# Swaps in a nanobody against triosephosphate isomerase

The target is triosephosphate isomerase from Buchnera aphidicola.

Target sequence: MIKPIIIGNWKLNGTQQSIKNFLKLLKNFLIDYHKKCTVVISLPVLYSYLMQKLLFSKNKNFFLGAQNVDNHCSGSFTGDISPFMLKDIGIKYVIIGHSERRFNYKETDRMIANKFYLLKQENLIPVLCIGETKQEKVENNTINICKKQIDLIFDVCGIKAFNNSIIAYEPVWAIGSKISATPQEAQFIAGFIRQYIHSQTKNRIKNFFIQYGGSVTQYNAKNIIQQKDIDGFLLGRAALQIEEFIAIIKTINM

Starting nanobody, numbered sequentially along its chain: QVQLQESGGGLVQAGGSLRLSCAASGSISSLDNMGWYRQAPGKEREFVATIFNNGYAFYADSVKGRFTISRDNAKNTVYLQMNSLKPEDTAVYYCAVRPATKKSRSGGYDYWGQGTQVTVSS

Modelled complex:
């Protein structure tokens, strides 16, 4: 049985106290559930060192993650955070290419592919966000957008790039809205991503997971996770409220 | 529980055409994607084409524009129309299917046919 991977993306939210309270409650809940799924909380990086220290973690099923990494290993890049710095504080999972960064910070596919490469060099797990805009969906261009983003990872990182990695399919029109992809829409795109990658790698990819993100709630999570090629969720709003986060974990394990 | 039977292989001159078919039978509650792979002597099996239950298809670069995959869901049959054949297309062609309900990270096909020989002469 493949365990679901649930990633909570806190984005630009939280304080020391609110994060500590959330993580204490989650840790207590996961005593009974961590064997049923893997849980990652991607905090604002400022708080990650302190919270990693408080968790005492060699837990194989509960981790902290990062929401970004910068595109350099060292040097005259004032303010940047390198992949090694994230590894050094115990971060394992790193979100890259989130649509909010593509839009607000003009991150290009090539910049994101280089971030992917740098994470792999440190044996970290990239969580690569891909997805179409509303206009791209209307133009029936979703598959081409996903293929273009995947192809650039192959070009920069090589044929084994997706070993020990996650692709989060997160359609832009579903982020921060009340509308999600239907389970069938999400499955079709996840199925394409998986089949395309395996077709390009002669089925030699291992430890590769596909997530769905965008308006996931306790009410739609079970129907989406039951889809053949969806291995978990990248959660936004739902990850900020402990009761909703726990409810999602409970419903997908029923 | 699913059996696959390919047909339509044979010998053809370069530039010619063949149409392969593969009928699935047995315990067929639902199928997701169906596809074709090929294996030339001394080489690994390689991807040729996939078609999803909604009709979306994609192809290996080496056959794009020359080969067309299609399916008849009522007959649980997948077809491969091969036009403008080249000697490099010589291989055993295998059909493969994937059940709609089986969860798998591997992305592999669960059921494979016995293969049909396609030989393209110069």
């Amino acid at each position: 049985m493949i365990k679901p991977i649930i990633i909570g993306n806190w984005k630009l939210n939280g304080t020391q106290q609110s994060i500590k309270n959330f993580l204490k409650l989650l840790k207590n809940f996961l005593i009974d559930y961590h064997k049923k799924c893997t849980v990652v909380i991607s905090l604002p990086v400022l708080y990650s060192y302190l919270m990693q220290k408080l968790l005492f973690s060699k837990n194989k099923n509960f981790f902290l993650g990062a929401q970004n990494v910068d595109n350099h290993c060292s040097g005259s890049f004032t303010g940047d955070i390198s992949p090694f710095m994230l590894k050094d504080i115990g971060i394992k999972y790193v979100i890259i290419g989130h649509s909010e960064r593509r839009f607000n910070y003009k991150e290009t596919d090539r910049m994101i592919a280089n971030k992917f490469y740098l994470l792999k060099q440190e044996n970290l797990i990239p969580v690569l966000c891909i997805g179409e805009t509303k206009q791209e969906k209307v133009e029936n261009n979703t598959i081409n957008i996903c293929k273009k983003q995947i192809d650039l990872i192959f070009d920069v990182c090589g044929i084994k790039a997706f070993n020990n990695s996650i692709i989060a399919y997160e359609p832009v029109w579903a982020i921060g809205s009340k509308i999600s992809a239907t389970p069938q829409e999400a499955q079709f795109i996840a199925g394409f991503i998986r089949q395309y990658i395996h077709s390009q790698t002669k089925n030699r990819i291992k430890n590769f997971f596909i997530q769905y993100g965008g308006s996931v709630t306790q009410y739609n999570a079970k129907n989406i996770i039951q889809q053949k090629d969806i291995d978990g969720f990248l959660l936004g709003r739902a990850a900020l409220q402990i009761e909703e986060f726990i409810a999602i974990i409970k419903t997908i394990n029923m | 529980q699913v059996q696959l039977q390919e047909s339509g292989g044979g010998l053809v001159q370069a530039g010619g055409s063949l149409r392969l078919s593969c009928a699935a039978s047995g315990s067929i509650s639902s199928l997701d994607n169906m596809g074709w792979y090929r294996q030339a002597p001394g080489k690994e099996r390689e991807f040729v084409a996939t078609i999803f239950n909604n009709g979306y298809a994609f192809y290996a670069d080496s056959v794009k524009g020359r080969f067309t995959i299609s399916r008849d869901n009522a007959k649980n049959t997948v077809y491969l129309q091969m036009n403008s054949l080249k000697p490099e297309d010589t291989a055993v062609y295998y059909c493969a299917v994937r059940p709609a309900t089986k969860k798998s990270r591997s992305g592999g096909y669960d059921y494979w046919g016995q293969g049909t020989q396609v030989t393209v002469s110069s």

All the complexes here are computer models, and the binding outcomes drawn from them are predictions, not measurements.

## F58→N + R105→F

What happens when the binder takes F58→N in CDR2 and R105→F in CDR3?

The variant is a far poorer predicted binder, so the starting design remains the baseline. Binder F58 lies against target F192, Q195 and Y196, while binder R105 rests on target I2 and F209 and hydrogen-bonds through its backbone to target R194. The variant cannot be placed reliably on the target. Trading an aromatic ring for a small amide plausibly weakens the packing, but either swap could be responsible.

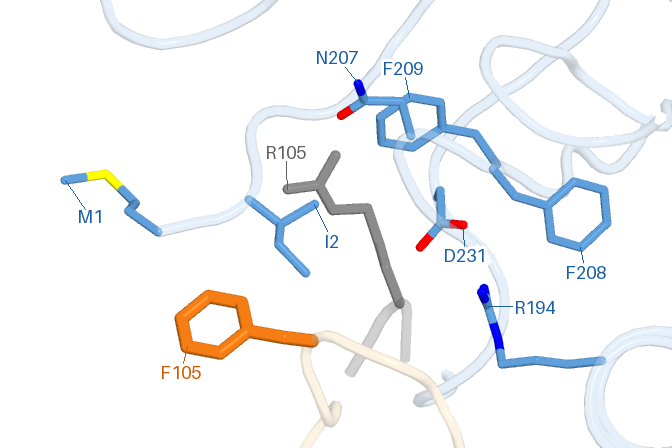
R105→F, with the old side chain gray, the new one orange, and target residues including I2, R194 and F209 blue. The close-ups each come from a single predicted structure, whose polar contacts are dashed; only those that persist from model to model count as bonds in the text.

## S106→N

Does S106→N, a larger polar side chain in CDR3, make a difference?

Predicted binding is about the same, and the baseline keeps serine. Both residues hydrogen-bond to target H198 through their backbone, which may explain why this change of side chain matters little.

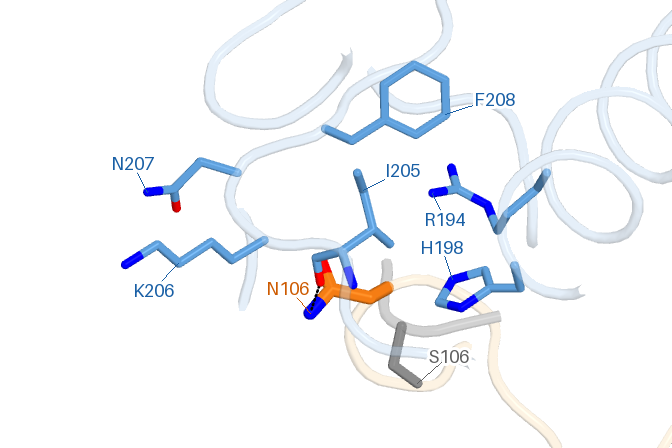
S106→N among target residues including R194, H198 and I205.

## R98→N

How does removing a positive charge from CDR3 with R98→N play out?

The swap is expected to help, and it enters the baseline. Arginine forms a salt bridge with target D229 and leans on target K228, but its charge sits near the positive charges of target R194 and K228. Asparagine only grazes target Q195 and K228. Relief from repulsion seems to outweigh the lost bridge.

Hydrogen bonds also rearrange elsewhere. Binder D32 gains one to target Q187 and the binder's G108 backbone gains one to target Q195, while binder N33 and P99 lose theirs.

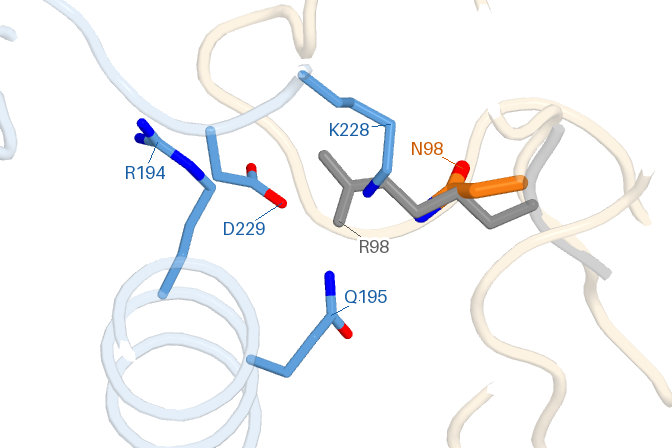
R98→N beside target R194, Q195, K228 and D229.

## P99→D + G108→V

What follows from P99→D + G108→V, both in CDR3?

This is a better predicted binder and becomes the baseline. Proline, which has no backbone NH, hardly reaches target K228, whereas aspartate makes a backbone hydrogen bond to it. Valine trades glycine's backbone bond to target Q195 for packing against target Q195 and H198.

Binder Y37 and T50 also engage target Q195, and binder N98 settles against target K228, although binder D32 loses its salt bridge there. A closer fit around Q195 may contribute, but neither swap can take the credit alone.

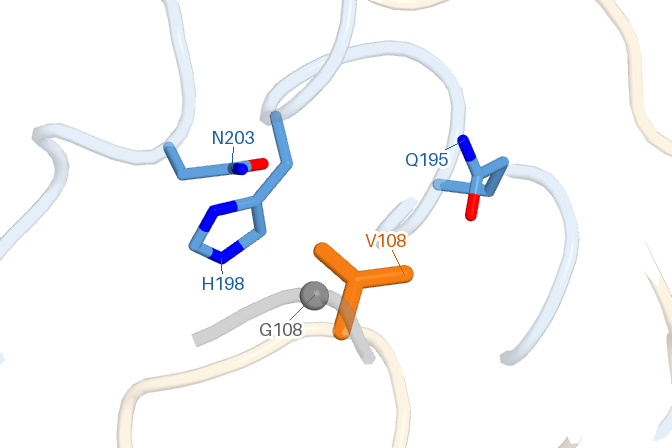
G108→V beside target Q195, H198 and N203.

## N98→R

With the loop now altered, what does restoring arginine through N98→R do?

It is expected to hurt, so asparagine stays. Both residues lie against target K228. Arginine recovers the salt bridge to target D229 but again approaches the positive target R194, and binder D32 loses its bond to target Q187. This supports the inference that arginine costs more here than its bridge repays.

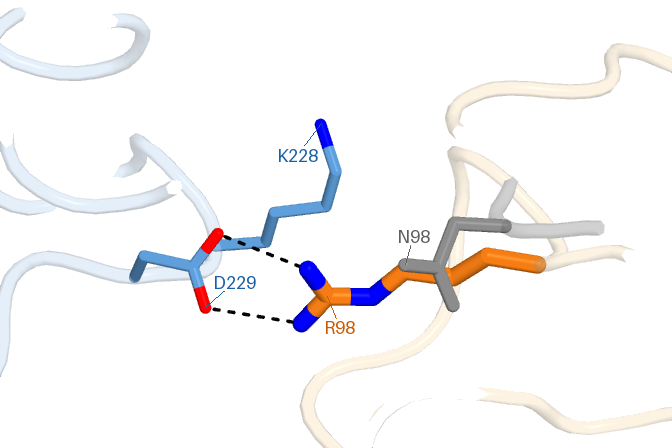
N98→R beside target K228 and D229.

## Y56→L + S106→T

How does the binder fare with Y56→L in CDR2 and S106→T in CDR3?

It is a much poorer predicted binder, and neither swap is kept. Binder Y56 covers a hydrophobic patch formed by target I143, F188 and F192, while binder S106 now only brushes target H198. The variant has no dependable modelled position. Leucine may be too small to replace the flat ring, though a cost from threonine cannot be excluded.

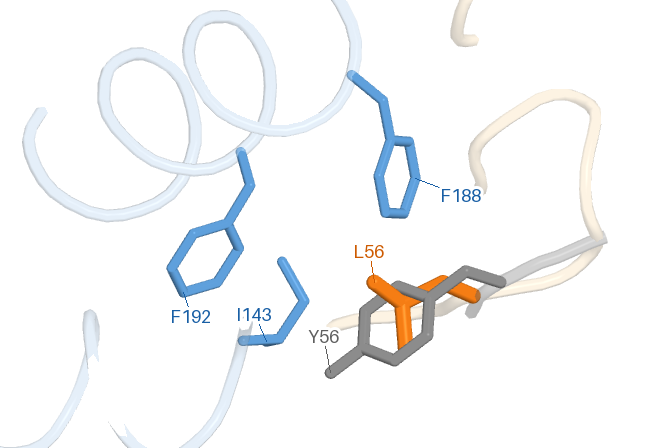
Y56→L beside target I143, F188 and F192.

## Y56→K

What does Y56→K do on its own?

This swap is expected to hurt badly, and tyrosine stays. The ring's contacts with target I143, F188 and F192 give way to a complex too uncertain to interpret. A flexible, charged lysine probably suits that nonpolar patch poorly, and here the loss can be traced to position 56 alone.

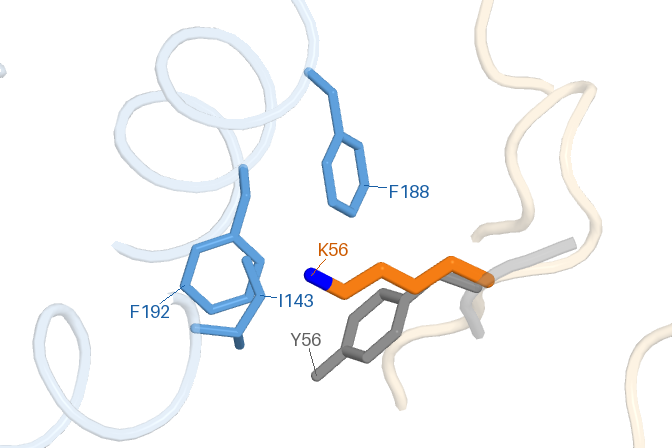
Y56→K, with the variant laid onto the earlier design's pose, beside target I143, F188 and F192.

## N98→E

What about a negative charge in CDR3, through N98→E?

The result is a far poorer predicted binder, leaving the baseline unchanged. Glutamate keeps the contact with target K228 and adds a hydrogen bond to target Q195, but it lies near the negative target D229. Binder D32 and Y37 also lose their bonds to target Q187 and Q195, respectively. Because this part of the target carries both charges, arginine and glutamate each meet repulsion, which likely explains the preference for neutral asparagine.

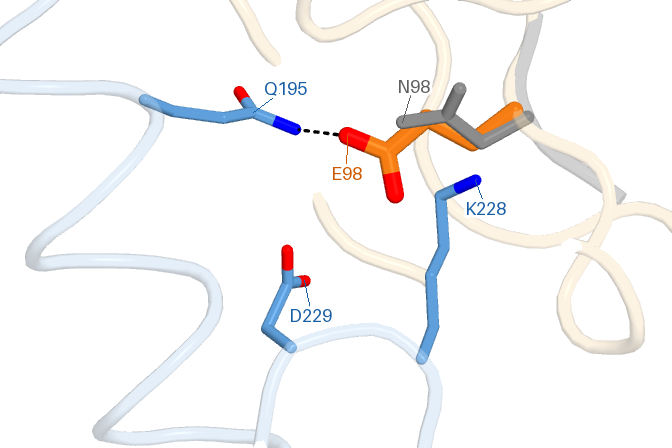
N98→E beside target Q195, K228 and D229.

## F52→Y + Y109→L

What comes of pairing F52→Y in CDR2 with Y109→L in CDR3?

The pair is expected to hurt greatly and is dropped. Binder F52 nestles against target F188, G191 and F192, whereas tyrosine keeps only F188. At binder position 109, old and new residues alike scarcely meet target Q195. New backbone bonds form elsewhere, while binder D99 loses its own. The added hydroxyl may not fit the close packing over the target's glycine, although this variant does not isolate it.

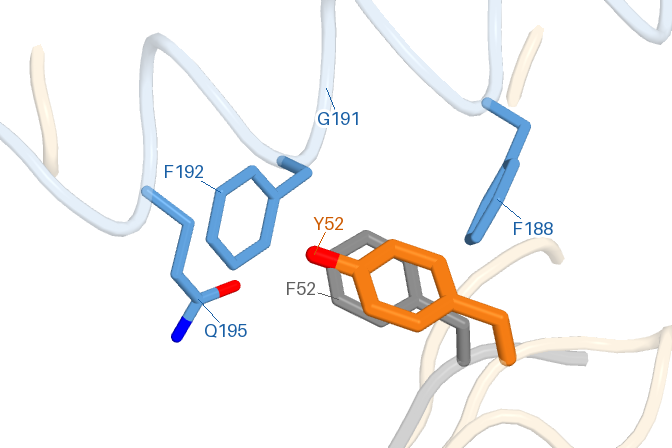
F52→Y beside target F188, G191, F192 and Q195.

## N33→Q + Y109→H

How do N33→Q in CDR1 and Y109→H in CDR3 affect the design?

Together they give a better predicted binder, which becomes the baseline. Both old residues merely skim target Q195, and both new ones hydrogen-bond to it. Glutamine's extra reach and histidine's ring nitrogens plausibly suit that residue, whose amide can both donate and accept hydrogen bonds. Each swap's share of the gain is unknown.

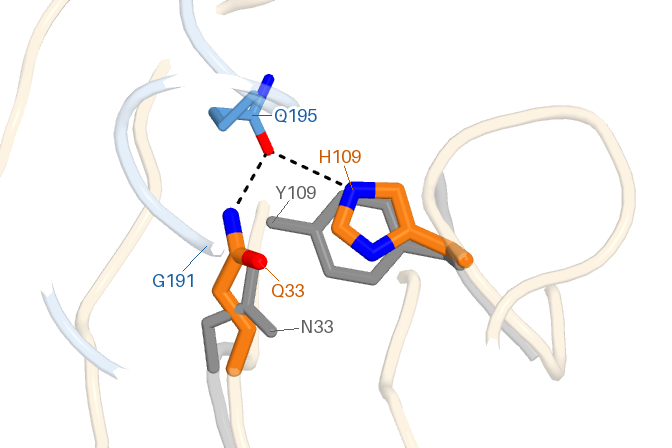
N33→Q + Y109→H beside target G191 and Q195.

## Q33→Y + K103→E

What happens when Q33→Y in CDR1 accompanies the charge reversal K103→E in CDR3?

The variant is a much poorer predicted binder and is set aside. Binder K103 donates hydrogen bonds to the backbone of target I225, Q227 and I230. Glutamate cannot do this and finds no lasting contact. Tyrosine replaces glutamine's bond to target Q195 with packing, and bonds to target D229 instead. The binder also shifts on the target. Loss of the lysine anchor is a likely cause, but tyrosine's bulk may contribute.

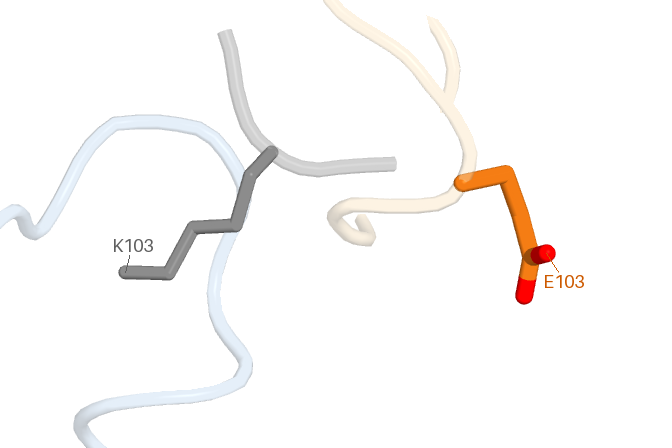
K103→E, with the old binder laid onto the new pose and no target residue near enough to draw.

## D110→M

What is the effect of D110→M, which puts a nonpolar side chain near the end of CDR3?

It is expected to hurt severely, so aspartate remains. Binder D110 forms a salt bridge with target K228. With methionine, the binder adopts a different pose in which the new side chain meets target N141. The charge pair probably helps hold the original orientation.

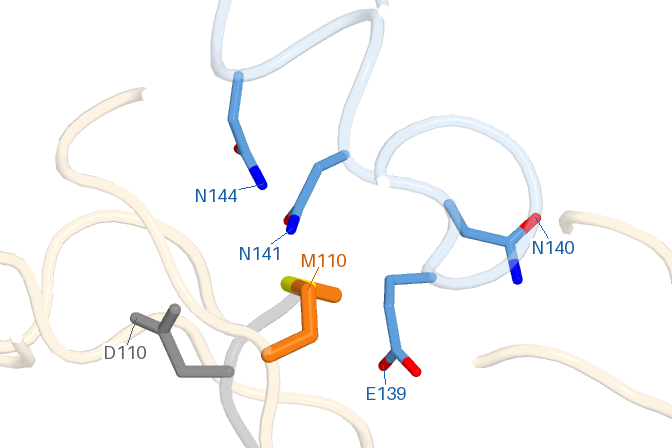
D110→M, with the old binder laid onto the new pose, beside target E139, N140, N141 and N144.

## N54→D + Y56→F

How does CDR2 respond to N54→D + Y56→F?

A far poorer predicted binder results, and the baseline stands. Binder N54 rests on target F188, part of the patch covered by binder Y56. No trustworthy placement emerges for the variant. A new charge beside a hydrophobic surface, the loss of tyrosine's hydroxyl, or both could explain the drop.

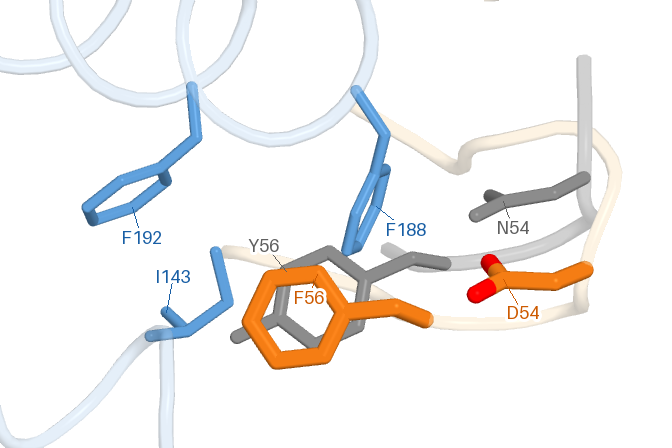
N54→D + Y56→F beside target I143, F188 and F192.

## N54→S + S104→R

Where do N54→S in CDR2 and S104→R in CDR3 lead?

These swaps are expected to hurt and are not carried forward. The shorter serine at position 54 nearly loses touch with target F188. At position 104, arginine keeps the backbone bond to target K228 and turns a hydrogen bond with target D229 into a salt bridge, but it brings positive charge close to target R194. That echoes arginine at binder position 98, though the thinner packing on F188 may matter too.

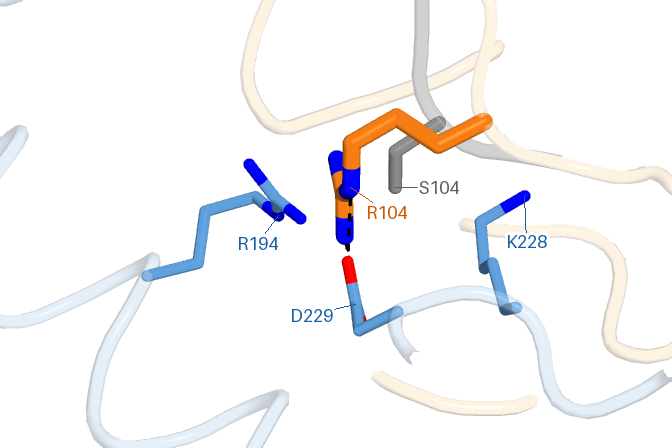
S104→R beside target R194, K228 and D229.

## The resulting design and what the target wants

The best design carries N33→Q + R98→N + P99→D + G108→V + Y109→H. It is a far better predicted binder than the start, and its interface is modelled with confidence.

Its sequence is: QVQLQESGGGLVQAGGSLRLSCAASGSISSLDQMGWYRQAPGKEREFVATIFNNGYAFYADSVKGRFTISRDNAKNTVYLQMNSLKPEDTAVYYCAVNDATKKSRSGVHDYWGQGTQVTVSS

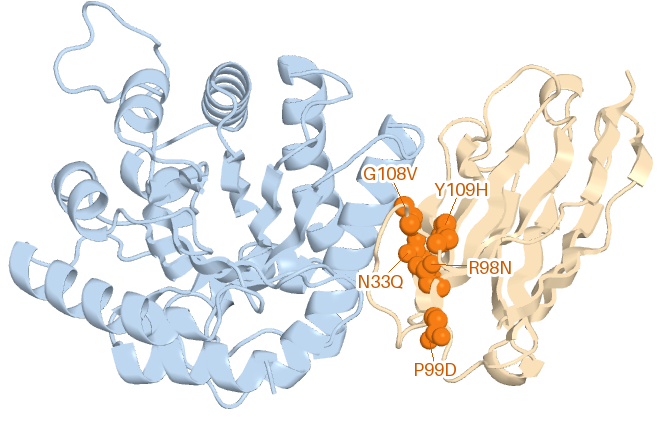
The whole final complex, with the target pale blue, the binder pale orange and the side chains that differ from the start as orange spheres.

The predictions favor keeping the binder's aromatic F52, Y56 and F58 over the helical surface formed by target I143, F188, G191, F192 and Y196, with neutral binder N54 alongside. Around target Q195, they favor hydrogen-bonding partners at binder Q33, Y37 and H109, supported by packing from binder F47, T50 and V108.

At the target loop around K228, the favored binder has lysine at 103 to bond with the target backbone, aspartate at 110 to pair with K228, and small neutral polar residues at 98 and 104.

Single swaps argue against either charge at binder position 98, lysine at 56 and methionine at 110. Paired swaps caution, less directly, against altering the CDR2 aromatics or reversing the charge at 103. A salt bridge to target D229 appears to be a poor bargain when it also puts a positive charge beside target R194.